Design review of a nanobody against excinuclease ABC subunit C

Target sequence, from bacterial excinuclease ABC subunit C: MNPVRDNQFYYVYVLRSQKNKIWYTGFTIDLRKRFKEHNNNKIGWTKNRGPFELIYYEACKDIADAKLREKYLKSGMGKRYLKNRLKRFLSLTG

Starting binder, a 114-residue nanobody (VHH): QVQLVESGGGLVQAGGSLRLSCAASGSIPFIETMGWYRQAPGKQRELVAAIISNGRIVYADSVKGRFTLSRDNAKNTVYLQMNSLKPEDTAVYYCNVYGDDDYWGQGTQVTVSS

Folding the sequences together gives this model.
């Protein structure tokens, strides 16, 4: 690994629909771009479910680590973990 | 709906080559990765190769230098060229597209005889 040339982070992120409060968990290499796409998306799953608020993300340097973390955060255990971790934010906004 | 159609699997002798293809049909709003996983009997499914949305390709260490992943953007198709095949490469190979959702093919068997 060459840290100077390999500045790629892999993101696992959670969006919350402001319309119906449903969570979307995803994986991306470019969080800012993907967040904008979800909010401007006119086709696919996010169509008519926006606007979305980014409520949580993690970043790491390995794609396999990120994919495993995404799987966990999509699971019932992972959702329970996040609800507890974010309980003040969720209490104040939701 | 998105459907993934795999082809190109089969039986081949060690040292031989196979070319897998996977065509995605339907509308996919955005794609983060496209590629291949494999699962051998008694083992967990593992990443073989993937093209990431920035064009970078990631390979499992066990296949580097022997396998080549490529994409035909016009046909929304990915190919896995598998050279210098070994019995250890025997597995069911699954096409995977990750985007707005996680899409999987039904798998194609690759068997490498000694």
């Amino acid at each position: 690994m060459n840290p100077v040339r390999d500045n790629q982070f892999y993101y696992v992120y959670v969006l919350r629909s402001q319309k119906n409060k449903i969570w979307y968990t995803g994986f991306t290499i470019d969080l800012r771009k993907r967040f904008k796409e979800h909010n401007n998306n006119k086709i696919g799953w996010t169509k008519n479910r926006g606007p979305f608020e980014l409520i949580y993300y993690e970043a790491c340097k390995d794609i396999a680590d990120a994919k495993l973390r995404e799987k966990y955060l999509k699971s019932g255990m992972g959702k329970r973990y996040l609800k507890n971790r974010l309980k003040r934010f969720l209490s104040l906004t939701g | 709906q998105v459907q993934l159609v795999e082809s190109g699997g089969g039986l081949v002798q060690a040292g031989g080559s196979l070319r897998l293809s996977c065509a995605a049909s339907g509308s996919i709003p955005f794609i983060e990765t496209m590629g291949w996983y494999r699962q051998a009997p008694g083992k967990q499914r593992e990443l073989v190769a993937a093209i990431i949305s920035n064009g970078r390709i990631v390979y499992a260490d066990s296949v580097k230098g022997r396998f080549t992943l490529s994409r035909d953007n016009a046909k929304n198709t990915v190919y896995l060229q598998m050279n210098s095949l070994k019995p250890e490469d025997t597995a069911v190979y699954y096409c995977n597209v990750y985007g707005d959702d996680d899409y999987w093919g039904q798998g194609t068997q690759v068997t490498v005889s000694s």

The site spanned the target's strand residues Y10, Y24, F27 and T28, loop residues including Q8, I29 and I43, and helical residues including R34, I63, K67 and E70. The nanobody met it with all three CDR loops. Numbering runs sequentially along each chain and follows no antibody scheme. Every structure and outcome here was computed, and none was measured. Each design was compared with its parent, the best design up to that point.

The E32S design was set against the starting binder, and its predicted binding was far inferior. The binder's E32, in CDR1, had packed against target F27, T28 and R34, hydrogen bonded to T28 and the I29 backbone, and formed a salt bridge with R34. Serine gave no reliable pose, and was probably too short to reach those partners.

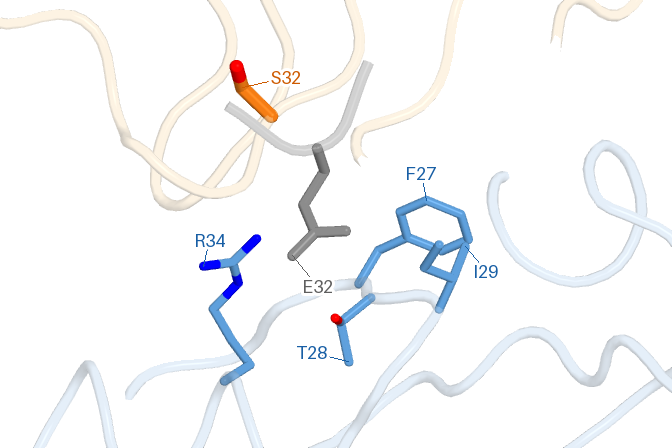
E32S laid onto the parent's pose near target F27, T28, I29 and R34, with the old side chain gray, the new one orange and target residues blue. Dashes in these pictures mark polar contacts in a single prediction; some don't hold up in repeat predictions, and the text doesn't count them.

With D100K, the binder was predicted to hold the target much less firmly, and could not be placed with confidence. D100, in CDR3, had bonded to target Y24 through its backbone, which lysine also has, so that contact did not explain the loss. The charge reversal may have been unwelcome on a lysine-rich target.

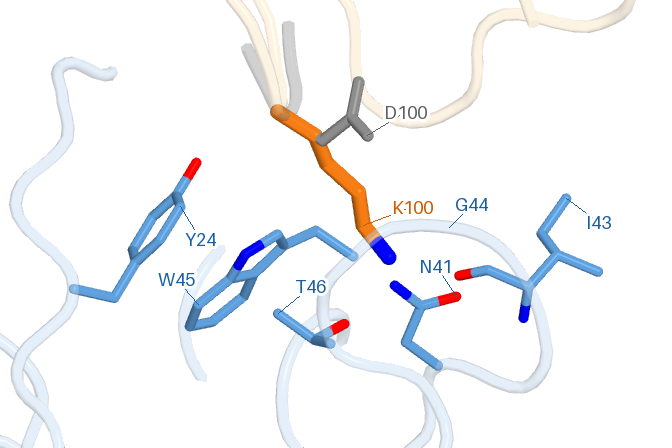
D100K laid onto the parent's pose near target Y24, I43 and W45.

According to the prediction, T33I made the binder no better or worse at holding the target. In CDR1, threonine had only grazed target F27 and I63, whereas isoleucine packed against both and against K67. The binder's D100 gained a hydrogen bond to the target W45 backbone, while its I52 lost contact with target Y10. The added packing brought no net benefit, and T33 stayed.

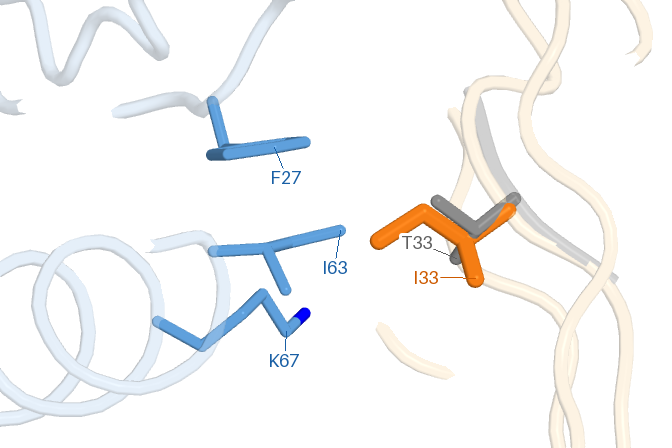
T33I beside target F27, I63 and K67.

E32Y was expected to lower affinity sharply, and no dependable pose emerged. Tyrosine can form hydrogen bonds, but its rigid ring probably could not fit where glutamate had reached target T28 and the I29 backbone. It also lacked the charge that had paired with target R34.

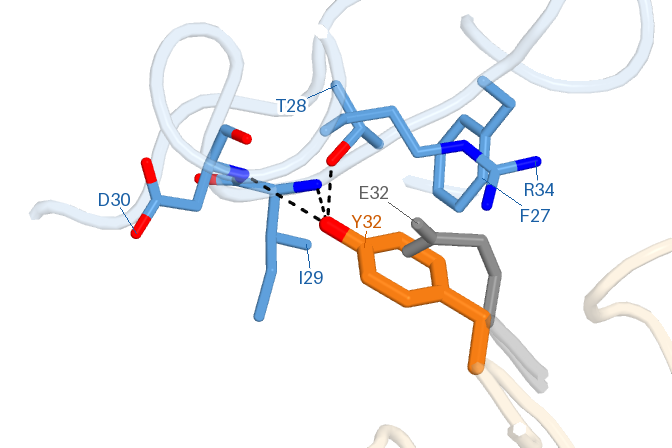
E32Y with target F27, T28, I29 and R34.

When S53F+N54H was introduced into CDR2, the target had a far looser predicted partner. The binder's S53 had only brushed target I29, while N54 had packed on I29 and hydrogen bonded to target Q8. The two rings may have crowded this loop or disrupted that bond, but the pose was uncertain and neither change was tested alone.

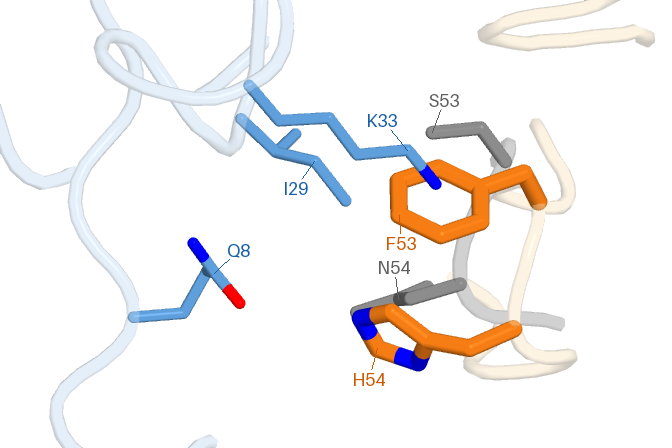
S53F+N54H with target Q8, I29 and K33.

The binder was changed by P29E, and what followed was a plain impairment of modelled binding. This CDR1 proline had rested against target I43, and glutamate yielded no trustworthy pose. A charged group is a poor match for isoleucine, and removing proline may also have loosened the loop.

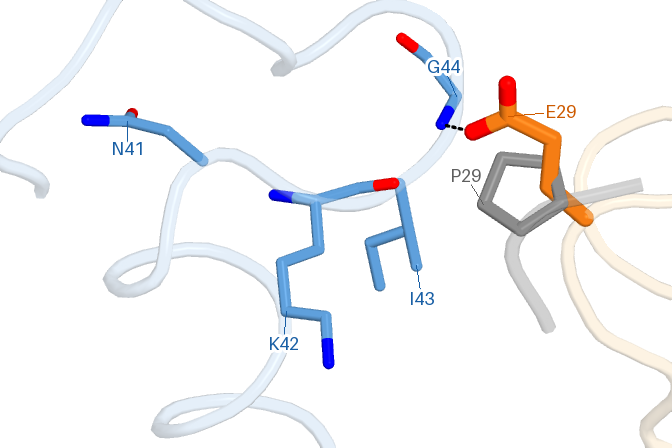
P29E with target N41, K42, I43 and G44.

Set against the parent, still the starting binder, E32Y+I52L showed far inferior predicted binding and no settled pose. The design again replaced the glutamate bonded to target T28, I29 and R34, and also altered the CDR2 isoleucine that had packed on target Y10, I29 and I63. E32Y alone had been similarly damaging, so the result said little about leucine.

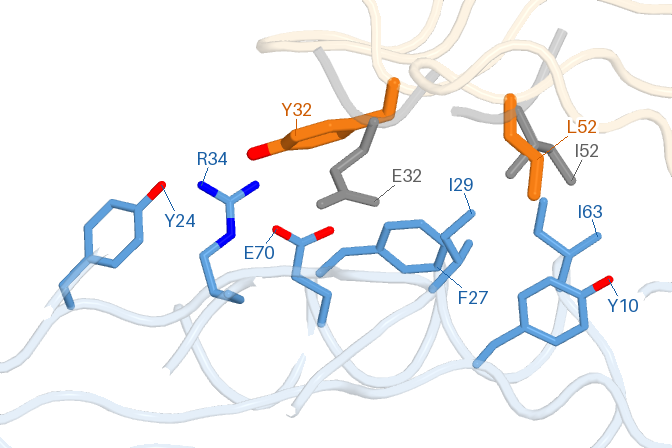
E32Y+I52L with target Y10, F27, I29, R34 and I63.

With I52V, the binder held the target about as firmly in the model. The shorter side chain kept its contact with target I29 but lost Y10 and I63, while the binder's V58 picked up I63, perhaps compensating. The change was not kept.

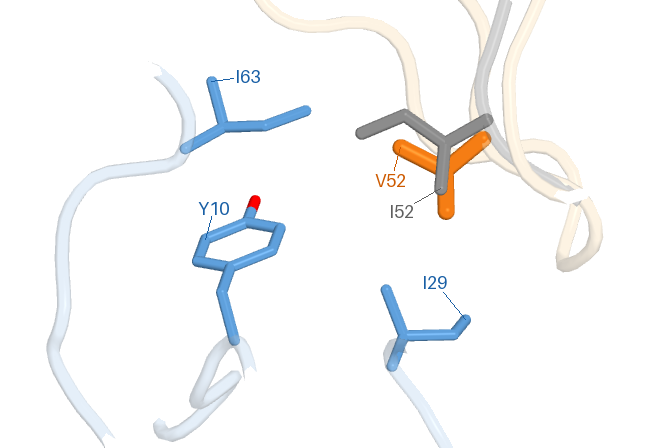
I52V beside target Y10, I29 and I63.

According to the prediction, F30I+Y98P made the binder much worse at holding the target, leaving its placement unresolved. F30 in CDR1 had packed on target R34 and H38. Y98 in CDR3 had packed on target F27 and E70 and hydrogen bonded to E70 and the F27 backbone. Proline has no polar side chain for such bonds and could have distorted CDR3, but its effect could not be separated from the loss of the F30 ring.

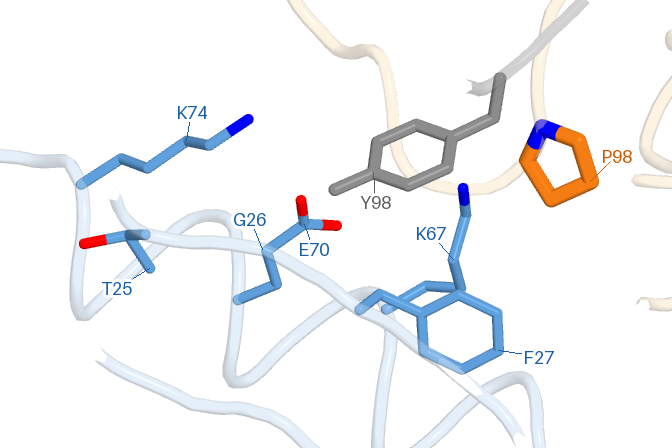
Y98P laid onto the parent's pose near target F27, K67 and E70.

E32Q+Y98H was expected to raise affinity, and it became the parent. The binder's Q32 lost contact with target R34, salt bridge included, but still packed on F27 and T28 and bonded to T28 and the I29 backbone. H98 gave up the bond to the target F27 backbone, kept packing on F27 and bonding to E70, and added a bond to K67. The pose shifted, bringing the binder's F30 against target N41, T33 against F27 and framework Y37 against K67, while I52 left Y10 and I63. Neither change could be credited alone. The salt bridge was dispensable in this combination, which suggested that reach and hydrogen bonding mattered more than charge at position 32.

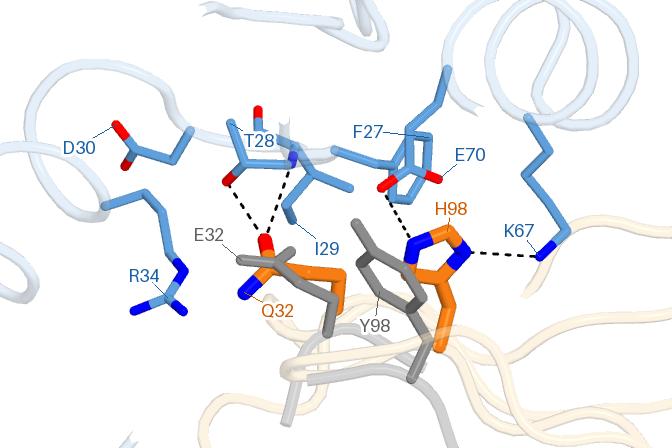
E32Q+Y98H with target F27, T28, I29, R34, K67 and E70.

When T33A was introduced into this new parent, the target had a tighter predicted partner, and the change was carried forward. Threonine had been packing on target F27, whereas alanine merely skimmed I63, and the binder's W104 now met target K67. A small side chain may have let the surrounding surface settle against the target. Isoleucine's extra contacts had brought no gain on the earlier parent, so this position apparently did not need filling.

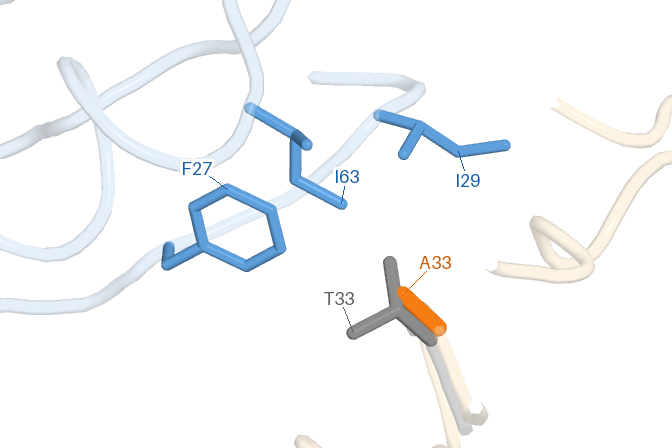
T33A beside target F27, I29 and I63.

The binder was changed by N96I, with no net effect on predicted binding. This CDR3 asparagine had hydrogen bonded to target K67, and isoleucine made no lasting contact. The binder's Y37 and W104 also left K67, and H98 lost its bond to target E70. Meanwhile H98 began packing on K67 and the binder's R56 on target Q8, which may have offset the losses. N96 was retained.

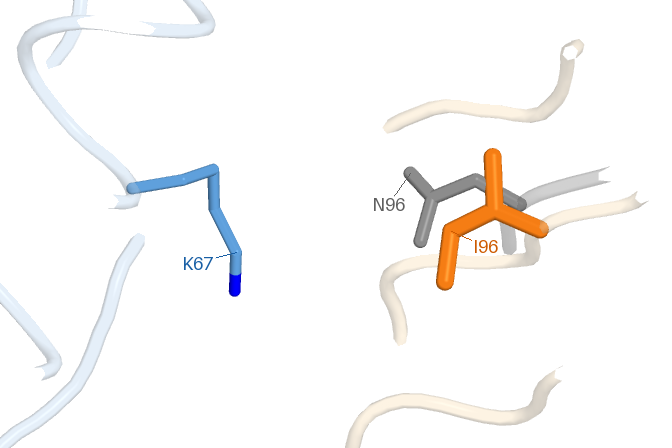
N96I beside target K67.

The Q32V+H98Q design was compared with the parent, and its computed binding was far inferior. Valine still packed on target F27 and T28 but could not make glutamine's hydrogen bonds to T28 and the I29 backbone, and the binder's I52 lost contact with target Q8. Q98 reproduced the histidine's contacts with target F27, K67 and E70. The visible damage lay mainly at position 32, although this design alone could not apportion the loss.

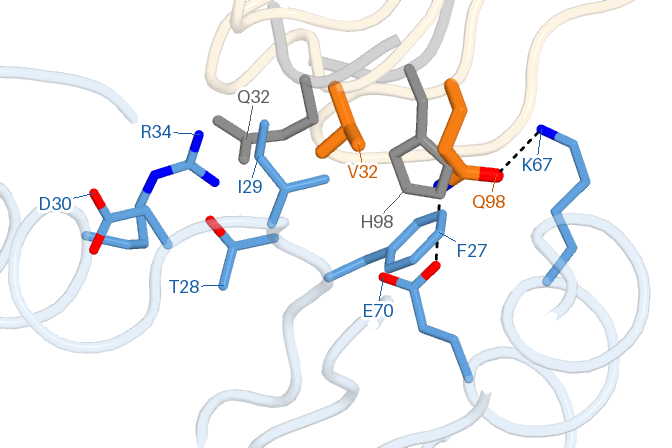
Q32V+H98Q with target F27, T28, I29, K67 and E70.

With F30Y, the binder was modelled to hold the target about as firmly as before. Both rings packed on target R34, E37, N41 and I43, and the tyrosine added a hydrogen bond to N41. Such a bond may do little more than replace one to water, and F30 stayed.

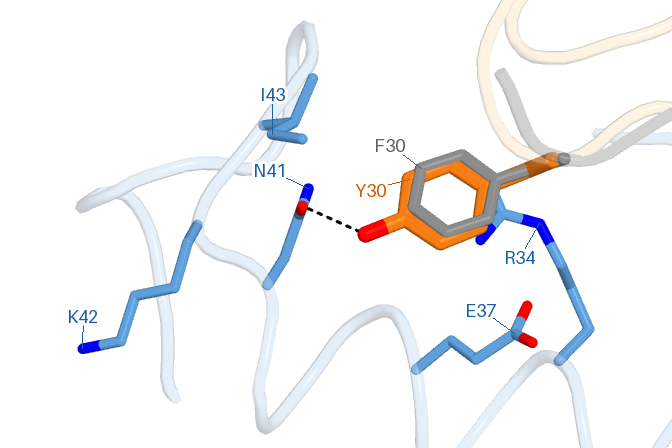
F30Y beside target R34, E37, N41 and I43.

According to the prediction, Q32V alone made the binder plainly worse at holding the target. Valine packed on target F27, T28 and I29, and the binder's F30 backbone gained a bond to target R34, but the hydrogen bonds to T28 and the I29 backbone were gone. The binder's I52 also left target Q8, and W104 left K67. Nonpolar packing appeared unable to replace those bonds. The loss was smaller than with Q32V+H98Q, which implied that H98Q had carried its own cost in that pair despite its unchanged contacts.

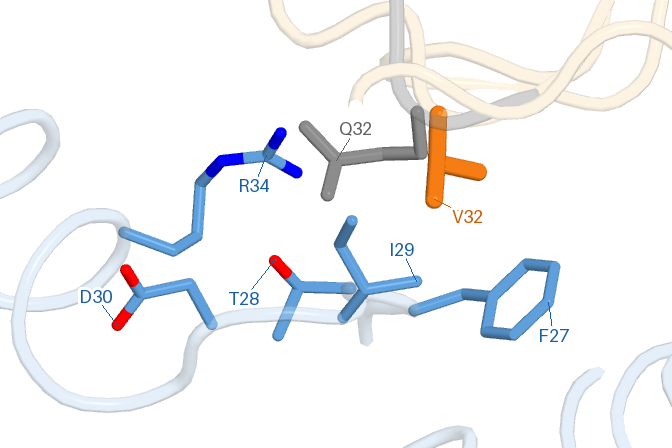
Q32V beside target F27, T28, I29 and R34.

A50S was expected to leave affinity essentially intact. At this CDR2 position, alanine and serine both lay just within reach of target I63, and the hydroxyl found no partner on the target. The parent stood.

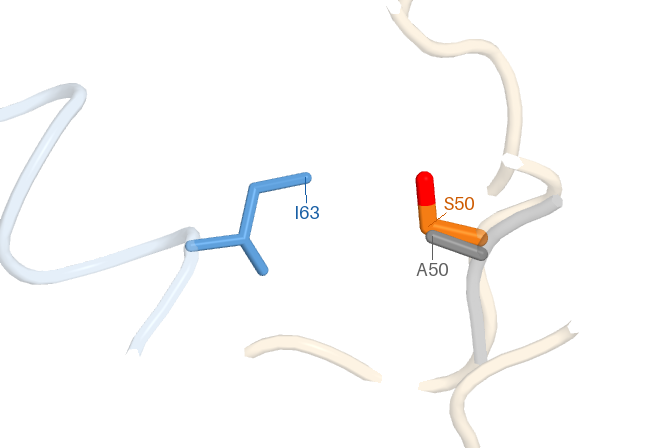
A50S beside target I63.

When I52L was introduced, the target had a tighter predicted partner, and the design replaced its parent. Leucine packed on target Q8, Y10 and I29, as isoleucine had in the parent, while the binder's W104 lost contact with target K67. These contacts did not explain the gain, though leucine's different branching may have fitted the surface more comfortably. Its earlier pairing with E32Y, on a different parent, had revealed no such benefit.

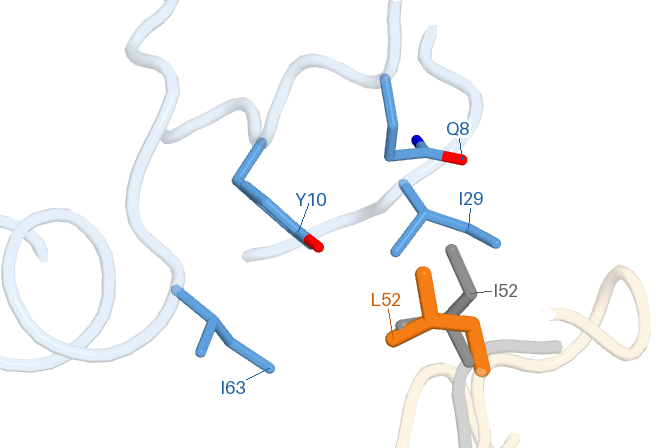
I52L beside target Q8, Y10, I29 and I63.

The best design overall carried E32Q+T33A+I52L+Y98H. Its predicted binding was far better than that of the starting binder, and its interface was modelled with moderate confidence.

Final sequence: QVQLVESGGGLVQAGGSLRLSCAASGSIPFIQAMGWYRQAPGKQRELVAAILSNGRIVYADSVKGRFTLSRDNAKNTVYLQMNSLKPEDTAVYYCNVHGDDDYWGQGTQVTVSS

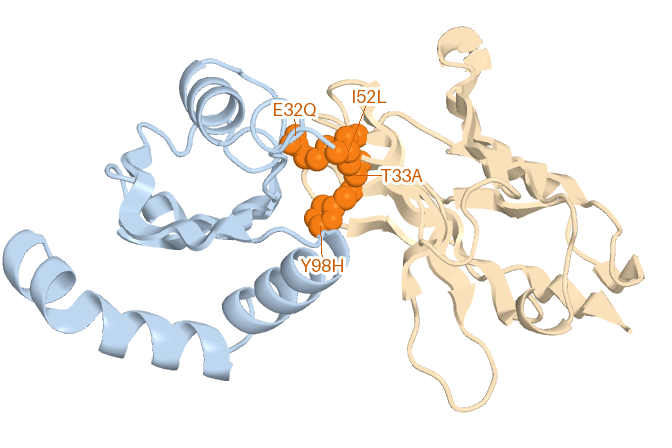
The final complex, with the target pale blue, the binder pale orange and the side chains that differ from the start shown as orange spheres.

For this target, the predictions favored a slender polar side chain at binder position 32, long enough to bond to target T28 and the I29 backbone. Glutamine served in the best design and glutamate in the first. They favored histidine at binder position 98, adopted together with Q32, packing on target F27 and bonding to K67 and E70. Around these, they favored a small alanine at binder position 33 and leucine at 52 against target Q8, Y10 and I29. Phenylalanine and tyrosine did equally well at binder position 30, against target R34, E37, N41 and I43.

Other contacts in the final model were less well tested. The binder's N54 and R56 bonded to target Q8, its L47 packed on I63, and its D100 backbone bonded to Y24. Target K67 was met by the binder's Y37, N96 and D102, and K74 by D101. The predictions were indifferent to N96I and A50S in the binder. They argued against serine, tyrosine or valine at 32, glutamate at 29 and lysine at 100, and against the pairs S53F+N54H, F30I+Y98P and Q32V+H98Q. They gave no reward for simply adding contacts at binder positions 30 and 33.